User: My target is ketohydroxyglutarate aldolase, and my binder is an antibody Fv.

Target: MKTKWLISVKDDAMDLVVKALKEIGVKDVEALDAIGVVVIVPGNHKIADIKKIDGVLSVEEERDISI

Starting design: VH: QVQLVQSGAEVKKPGSSVKVSCKASGGSGTAVLYSWVRQAPGQGLEYLGYILLVIDETRYNQKFKGRVTITADKSTSTAYMELSSLRSEDTAVYYCARAEKGKDDGKDEAYWGQGTMVTVSS VL: DVVMTQSPLSLPVTLGQPASISCRSSQSLLRSNGNTALYWFQQRPGQSPRRLIYKASNRSSGVPDRFSGSGSGTDFTLKISRVEAEDVGVYYCMQAFETPHTFGQGTKLEIK

The two are predicted to dock like this:
């Protein structure tokens, strides 16, 4: 299974971030509006490409999440 | 300042089940993961498994596969761990832990509950 | 399972002196993305565990800067630059590289 990335998004930036992700060619974009997170399958994109999008607070791979 | 409050101590007979709850309150961060860890009296820490909330996936320590079920209710900010077919070796303090991302800064935070003593005896 | 081995298991320290706890994993904890899946926890007497260090070297919020984590691959160290009375407790390393996540045996730090 491909690694998914979790993108934390500023308040009121969800629509802008989702639009920007689609514009750079991210095909698998799932917005979780209630918690301010977007889940993507990054393909060939790099974390730096995502982090520079206005409204993105953080980008983390799901496998790196722990207590 | 998130608080994780676990359900109270339980005394159980061998062969029964226990379900421990872990309710989060007071925080503004985004919950991404709940983990369950136990500690037998005088012993170290042992990982049971976790639920990754953002994709609703659970992973279990294979030692407990078939006996442990971890769930979460996002609407009440409560995680649960159920351990079935209890035996005396399951006597331990059971801890929940929650990983968060800060709402304003995305910072990695982790919080632990107070622990729940489960005693399994005849 | 990945085996985590701590040393020493008992660590008596004089107040104000440095302390060092070693943790070794049975396989590398370094991911291809450059992150290292190694965590340190403190458990004071009668209390729940508390995370000190995440991803080998990052201090958690509220953790004093006298605590530091270092190491890579399979060899890791937690250092306390000047031990204080409140540092008494058991310290655990944990790997989160693969399931099940596993802990070291714990190192009991005491003031002598």
């Amino acid at each position: 299974m491909k690694t998914k990335w979790l993108i934390s998004v500023k308040d009121d930036a969800m629509d802008l971030v989702v639009k920007a992700l689609k514009e750079i060619g991210v095909k698998d974009v799932e917005a979780l509006d209630a918690i301010g997170v977007v889940v993507i399958v990054p393909g060939n994109h790099k974390i730096a490409d995502i982090k520079k999008i206005d409204g993105v607070l953080s980008v983390e791979e799901e496998r790196d999440i722990s207590i | 300042q998130v608080q994780l409050v676990q359900s109270g101590a339980e005394v159980k007979k061998p062969g029964s089940s226990v379900k421990v709850s872990c309710k989060a309150s007071g925080g503004s961060g985004t919950a991404v993961l709940y983990s369950w860890v136990r500690q037998a009296p005088g012993q170290g820490l042992e990982y049971l498994g976790y639920i990754l909330l953002v994709i609703d996936e659970t992973r279990y320590n294979q030692k407990f596969k078939g006996r442990v079920t971890i769930t979460a209710d996002k609407s009440t900010s409560t995680a649960y761990m159920e351990l079935s077919s209890l035996r005396s070796e399951d006597t331990a303090v059971y801890y929940c832990a929650r990983a968060e991302k800060g709402k304003d800064d995305g910072k990695d935070e982790a919080y632990w509950g107070q622990g729940t003593m489960v005693t399994v005896s005849s | 399972d990945v085996v985590m081995t701590q040393s020493p298991l008992s660590l008596p320290v004089t107040l104000g002196q440095p302390a060092s706890i070693s943790c070794r994993s049975s396989q590398s904890l370094l991911r291809s993305n450059g992150n290292t899946a190694l965590y340190w926890f403190q458990q004071r007497p009668g209390q729940s565990p508390r995370r000190l260090i995440y991803k080998a070297s990052n201090r958690s919020s509220g953790v004093p800067d006298r605590f530091s984590g270092s190491g890579s691959g399979t060899d890791f160290t937690l250092k306390i630059s000047r031990v204080e009375a409140e540092d008494v407790g058991v310290y655990y390393c944990m790997q989160a590289f693969e399931t099940p996540h596993t802990f070291g045996q714990g190192t009991k730090l005491e003031i002598k």

What is the site like?

Advisor: It combines a hydrophobic patch around target Leu6 and Val37, a charged stretch from Glu60 to Asp64, and a tail of Ile65, Ser66 and Ile67. Numbering is sequential along each chain. None of these antibodies has been made or assayed; structures and outcomes alike are predictions.

User: What does changing heavy leucine 33 to glutamate do in the first round?

Advisor: Predicted binding is about the same, so the start remains the running best. Either side chain rests against target Ile65. Nearby, heavy Thr30 shifts from target Ile35 to Ser8 and Val37.

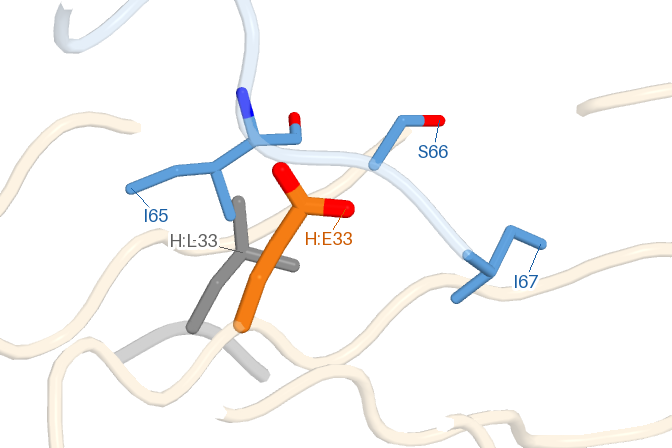
Heavy leucine 33 to glutamate by target Ile65, Ser66 and Ile67, with the old side chain gray, the new orange and target residues blue. Dashes in these pictures mark polar contacts in a single prediction; the text follows the consensus of the predictions, so the two can differ.

User: And light alanine 96 to aspartate?

Advisor: That is a large predicted loss. The CDR-L3 alanine only grazes target Ser66. The variant cannot be placed reliably, so repulsion from target Asp64 is only a possible cause.

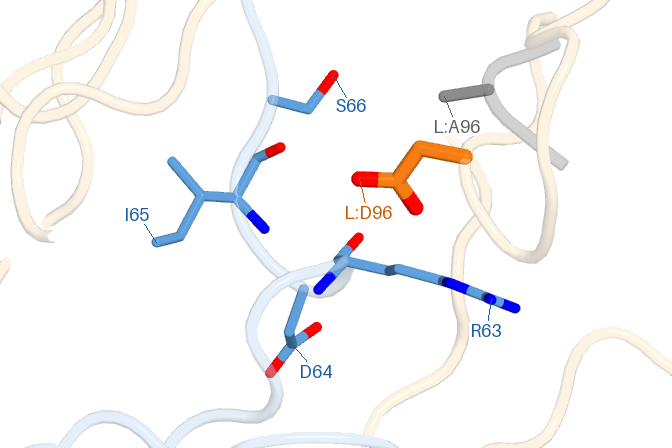
Light alanine 96 to aspartate, with target Arg63 through Ser66.

User: What about light arginine 31 to glutamine?

Advisor: It is predicted to bind worse. This CDR-L1 arginine forms a salt bridge with target Asp64 and a hydrogen bond to the Arg63 backbone. Losing the charge may matter, but the variant's pose is too uncertain to say.

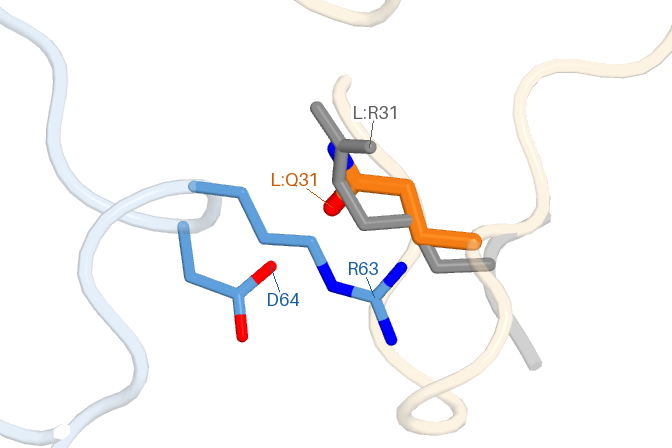
Light arginine 31 to glutamine, laid onto the earlier pose beside target Arg63 and Asp64.

User: Heavy isoleucine 55 to valine?

Advisor: The prediction hardly moves, and isoleucine stays. It lies against target Glu62, whereas the shorter valine just brushes Glu62 and Lys4. Its CDR-H2 neighbor, heavy Leu52, picks up contact with Glu62, perhaps compensating.

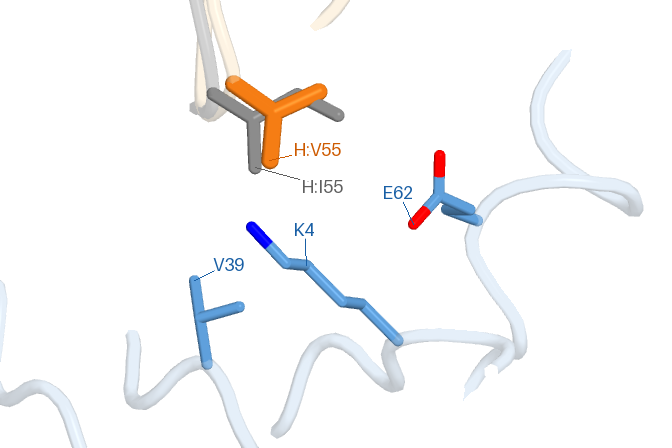
Heavy isoleucine 55 to valine, with target Lys4, Val39 and Glu62.

User: How does heavy alanine 31 to isoleucine fare?

Advisor: It is predicted to bind far more tightly and becomes the running best. Alanine has no steady target contact, while isoleucine reaches from CDR-H1 to target Leu6, Val37 and Ile65. Burying these hydrophobic groups together probably outweighs losses elsewhere, including heavy Thr30's hold on target Ile35.

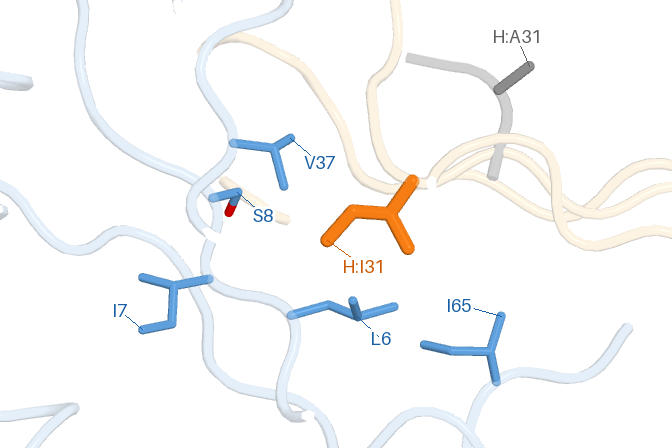
Heavy alanine 31 to isoleucine by target Leu6, Val37 and Ile65, with the old binder laid onto the new pose.

User: From there, heavy valine 54 to tryptophan?

Advisor: This variant is predicted to bind much worse. Valine, in CDR-H2, touches target Leu6; tryptophan meets Ile35 instead. The ring may be too bulky to sit where valine does.

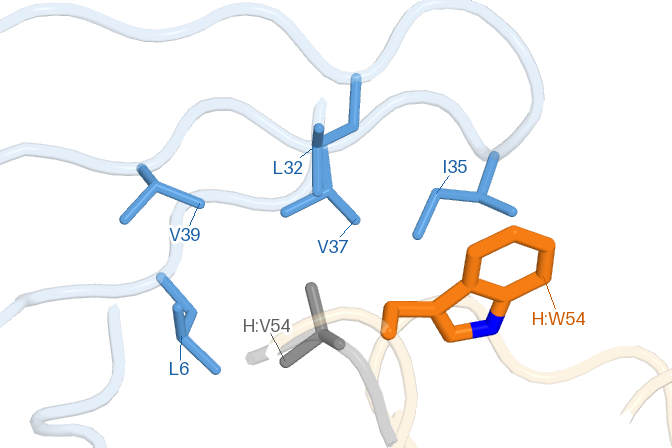
Heavy valine 54 to tryptophan, with target Leu6, Leu32, Ile35 and Val37.

User: Heavy serine 35 to glycine?

Advisor: Predicted binding is essentially level, so serine stays. Glycine gives up most of serine's contact with target Ile67, but heavy Tyr47 and light Met94 move against that residue. The surrounding pocket seems able to adjust.

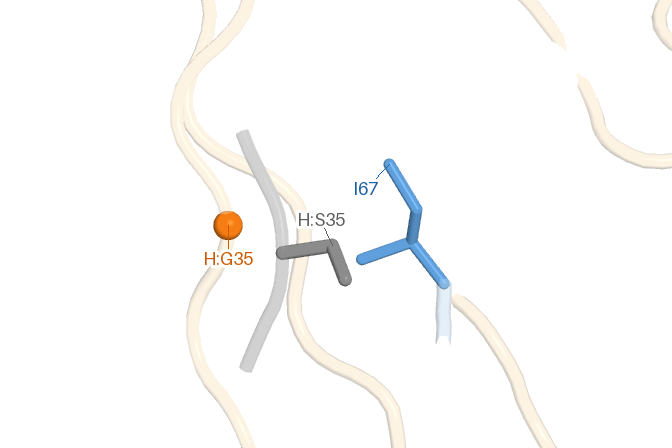
Heavy serine 35 to glycine, beside target Ile67.

User: What happens with light arginine 31 to lysine?

Advisor: It is predicted to bind more weakly. Lysine keeps the salt bridge to target Asp64 and the backbone hydrogen bond to Arg63, but no longer lies along Arg63. Charge alone appears insufficient; arginine's broad, flat end may contribute too.

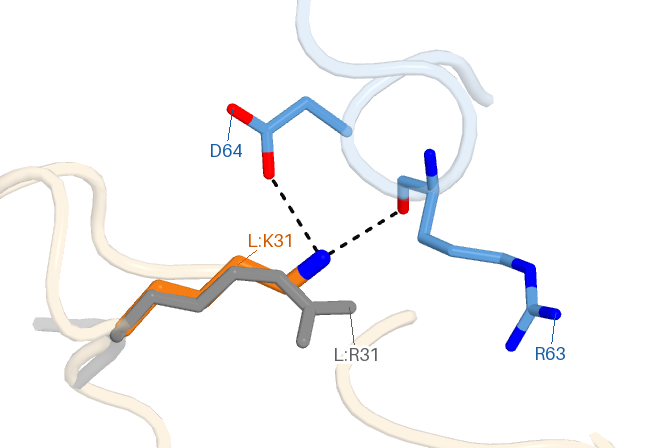
Light arginine 31 to lysine, with target Arg63 and Asp64.

User: And heavy threonine 30 to tryptophan?

Advisor: This round gives a predicted loss. In the running best, threonine sits against target Val37, and tryptophan trades that for Ile35. A compact residue may suit this edge of the patch better.

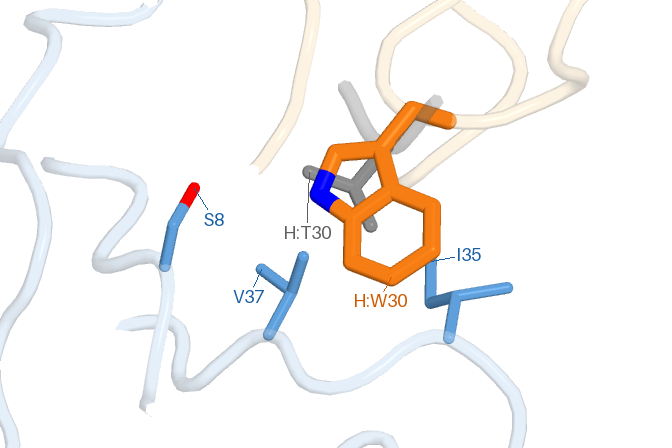
Heavy threonine 30 to tryptophan, with target Ser8, Ile35 and Val37.

User: What does heavy leucine 33 to glutamate do on the current running best?

Advisor: Now it is predicted to bind far more weakly. Leucine here touches target Ile65 and Ser66, while glutamate keeps only Ile65, and light Tyr39 loses target Ile67. The background differs from the first round only by heavy Ile31, which may make the interface snugger and a charge costlier to bury.

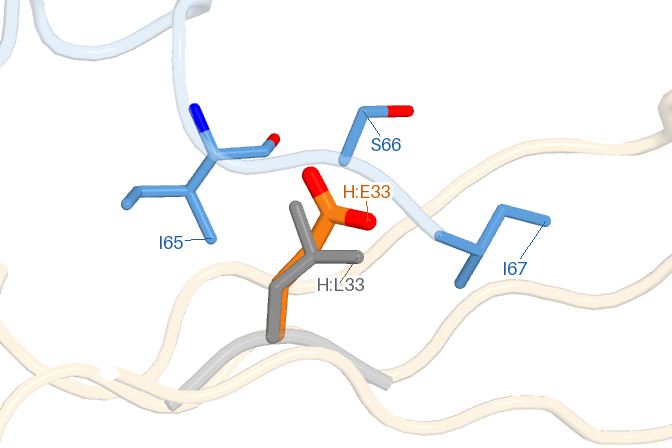
Heavy leucine 33 to glutamate, with target Ile65, Ser66 and Ile67.

User: Heavy valine 54 to leucine?

Advisor: The design is predicted to bind worse. Leucine keeps valine's contact with target Leu6 and adds Leu32, Ile35 and Val37, so the contacts do not explain the loss. Touching more residues need not mean fitting better.

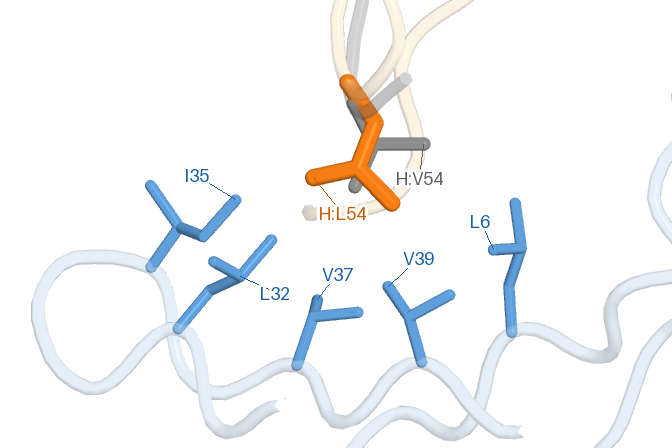
Heavy valine 54 to leucine, with target Leu6, Leu32, Ile35 and Val37.

User: How about light alanine 96 to glutamate?

Advisor: The result is a predicted loss. Alanine only skims target Arg63 and Ser66. Glutamate presses against Ser66 and Asp64, putting two negative charges close together. Repulsion would fit the outcomes of both acidic replacements here.

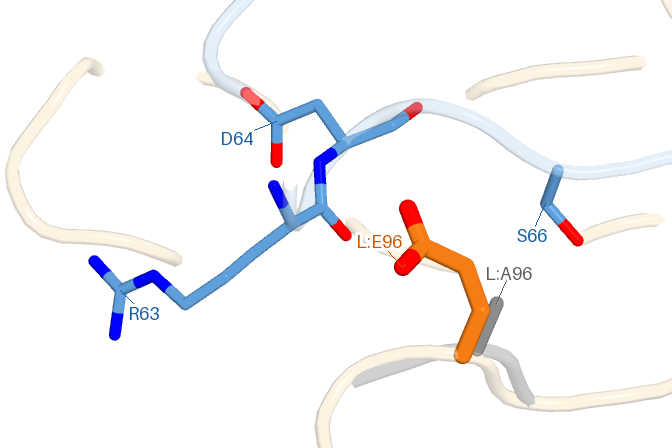
Light alanine 96 to glutamate, with target Arg63, Asp64 and Ser66.

User: Heavy leucine 33 to glutamine?

Advisor: That is a predicted gain, and it joins heavy Ile31 in the running best. Leucine touches target Ile65 and Ser66; glutamine stays against Ile65 and adds a hydrogen bond to its backbone. Glutamine resembles glutamate in shape but is neutral and can donate a hydrogen bond, which plausibly separates their outcomes.

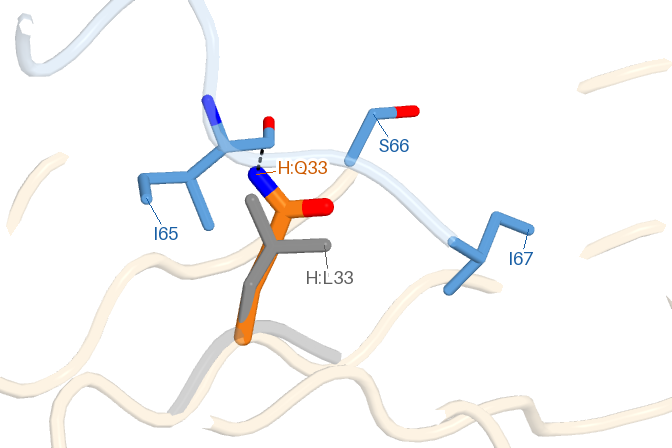
Heavy leucine 33 to glutamine, with target Ile65, Ser66 and Ile67.

User: And light alanine 37 to leucine?

Advisor: It is predicted to bind better and is carried forward. Alanine makes no lasting target contact, whereas leucine extends from CDR-L1 to target Asp64. The added surface may outweigh what slips: heavy Val54 leaves target Leu6 and Val37, and light Arg31 loses its hydrogen bond to the target backbone.

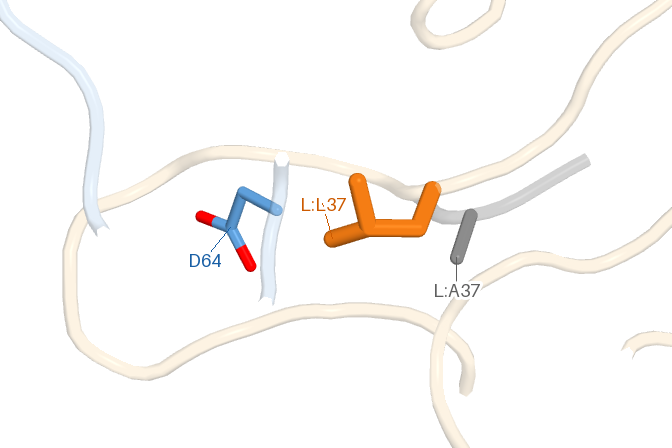
Light alanine 37 to leucine, beside target Asp64.

User: What about heavy aspartate 104 to glutamate?

Advisor: There is no clear predicted difference, so the running best stands. The CDR-H3 aspartate sits near the like charge of target Asp11. Glutamate avoids that but only grazes target Leu57, apparently gaining little.

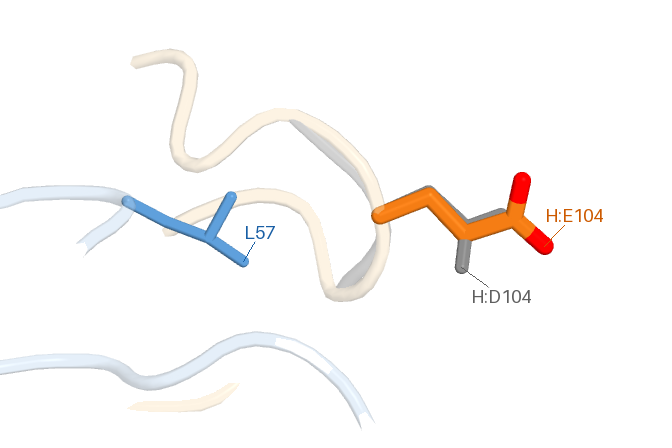
Heavy aspartate 104 to glutamate, beside target Leu57.

User: Heavy isoleucine 31 to glutamine?

Advisor: It is predicted to bind more weakly, so isoleucine stays. Glutamine still touches target Leu6 and forms hydrogen bonds to its backbone and to Ser8 and Ser58, but gives up Val37 and Ile65. Such bonds largely replace bonds to water and probably cannot repay the lost hydrophobic burial.

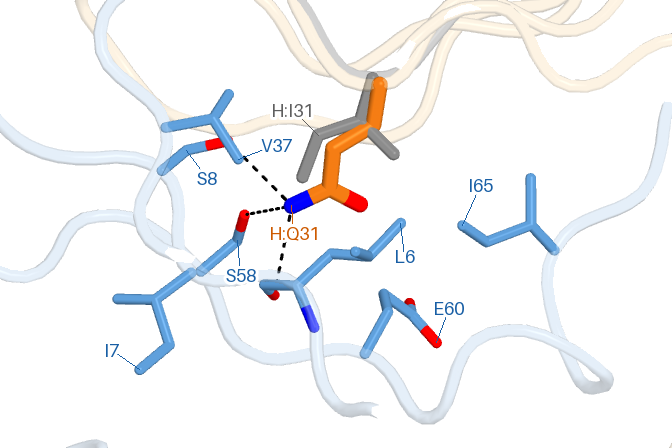
Heavy isoleucine 31 to glutamine, with target Leu6, Ser8, Val37, Ser58 and Ile65.

User: Which design ranks highest overall?

Advisor: The one combining heavy alanine 31 to isoleucine, heavy leucine 33 to glutamine and light alanine 37 to leucine. It is predicted to bind far better than the start, with a confidently modelled interface.

Final design: VH: QVQLVQSGAEVKKPGSSVKVSCKASGGSGTIVQYSWVRQAPGQGLEYLGYILLVIDETRYNQKFKGRVTITADKSTSTAYMELSSLRSEDTAVYYCARAEKGKDDGKDEAYWGQGTMVTVSS VL: DVVMTQSPLSLPVTLGQPASISCRSSQSLLRSNGNTLLYWFQQRPGQSPRRLIYKASNRSSGVPDRFSGSGSGTDFTLKISRVEAEDVGVYYCMQAFETPHTFGQGTKLEIK

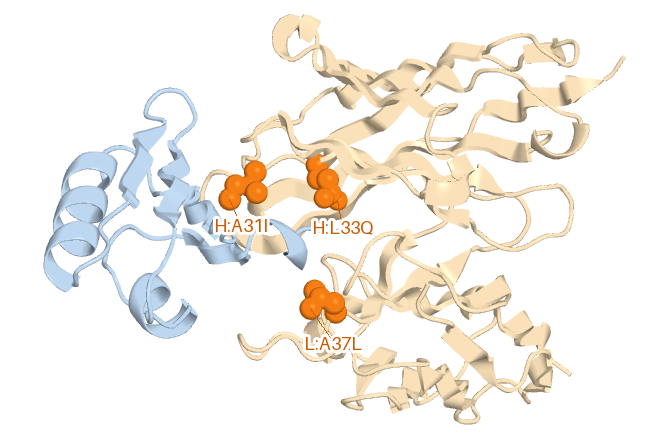
The whole final complex, with the target pale blue, the binder pale orange and side chains that differ from the start as orange spheres.

User: So what does this target want from a binder?

Advisor: The predictions favor a hydrophobic side chain at heavy 31 spanning target Leu6, Val37 and Ile65, and a neutral amide at heavy 33 for the Ile65 backbone. Around target Asp64, they favor leucine at light 37 and arginine at light 31, alongside hydrogen bonds from light Asn33 and Asn35.

The model also encloses target Ile67 between the chains, using heavy Trp112 and light Tyr39 and Phe41. Heavy Lys101 and light Lys55 pair with target Glu60, and heavy Lys103 with target Asp11, though no round changes these aromatics or lysines.

The predictions disfavor acids at light 96, glutamate at heavy 33 once heavy Ile31 is present, tryptophan at heavy 30, leucine or tryptophan at heavy 54, and trading hydrophobic contact for hydrogen bonds at heavy 31.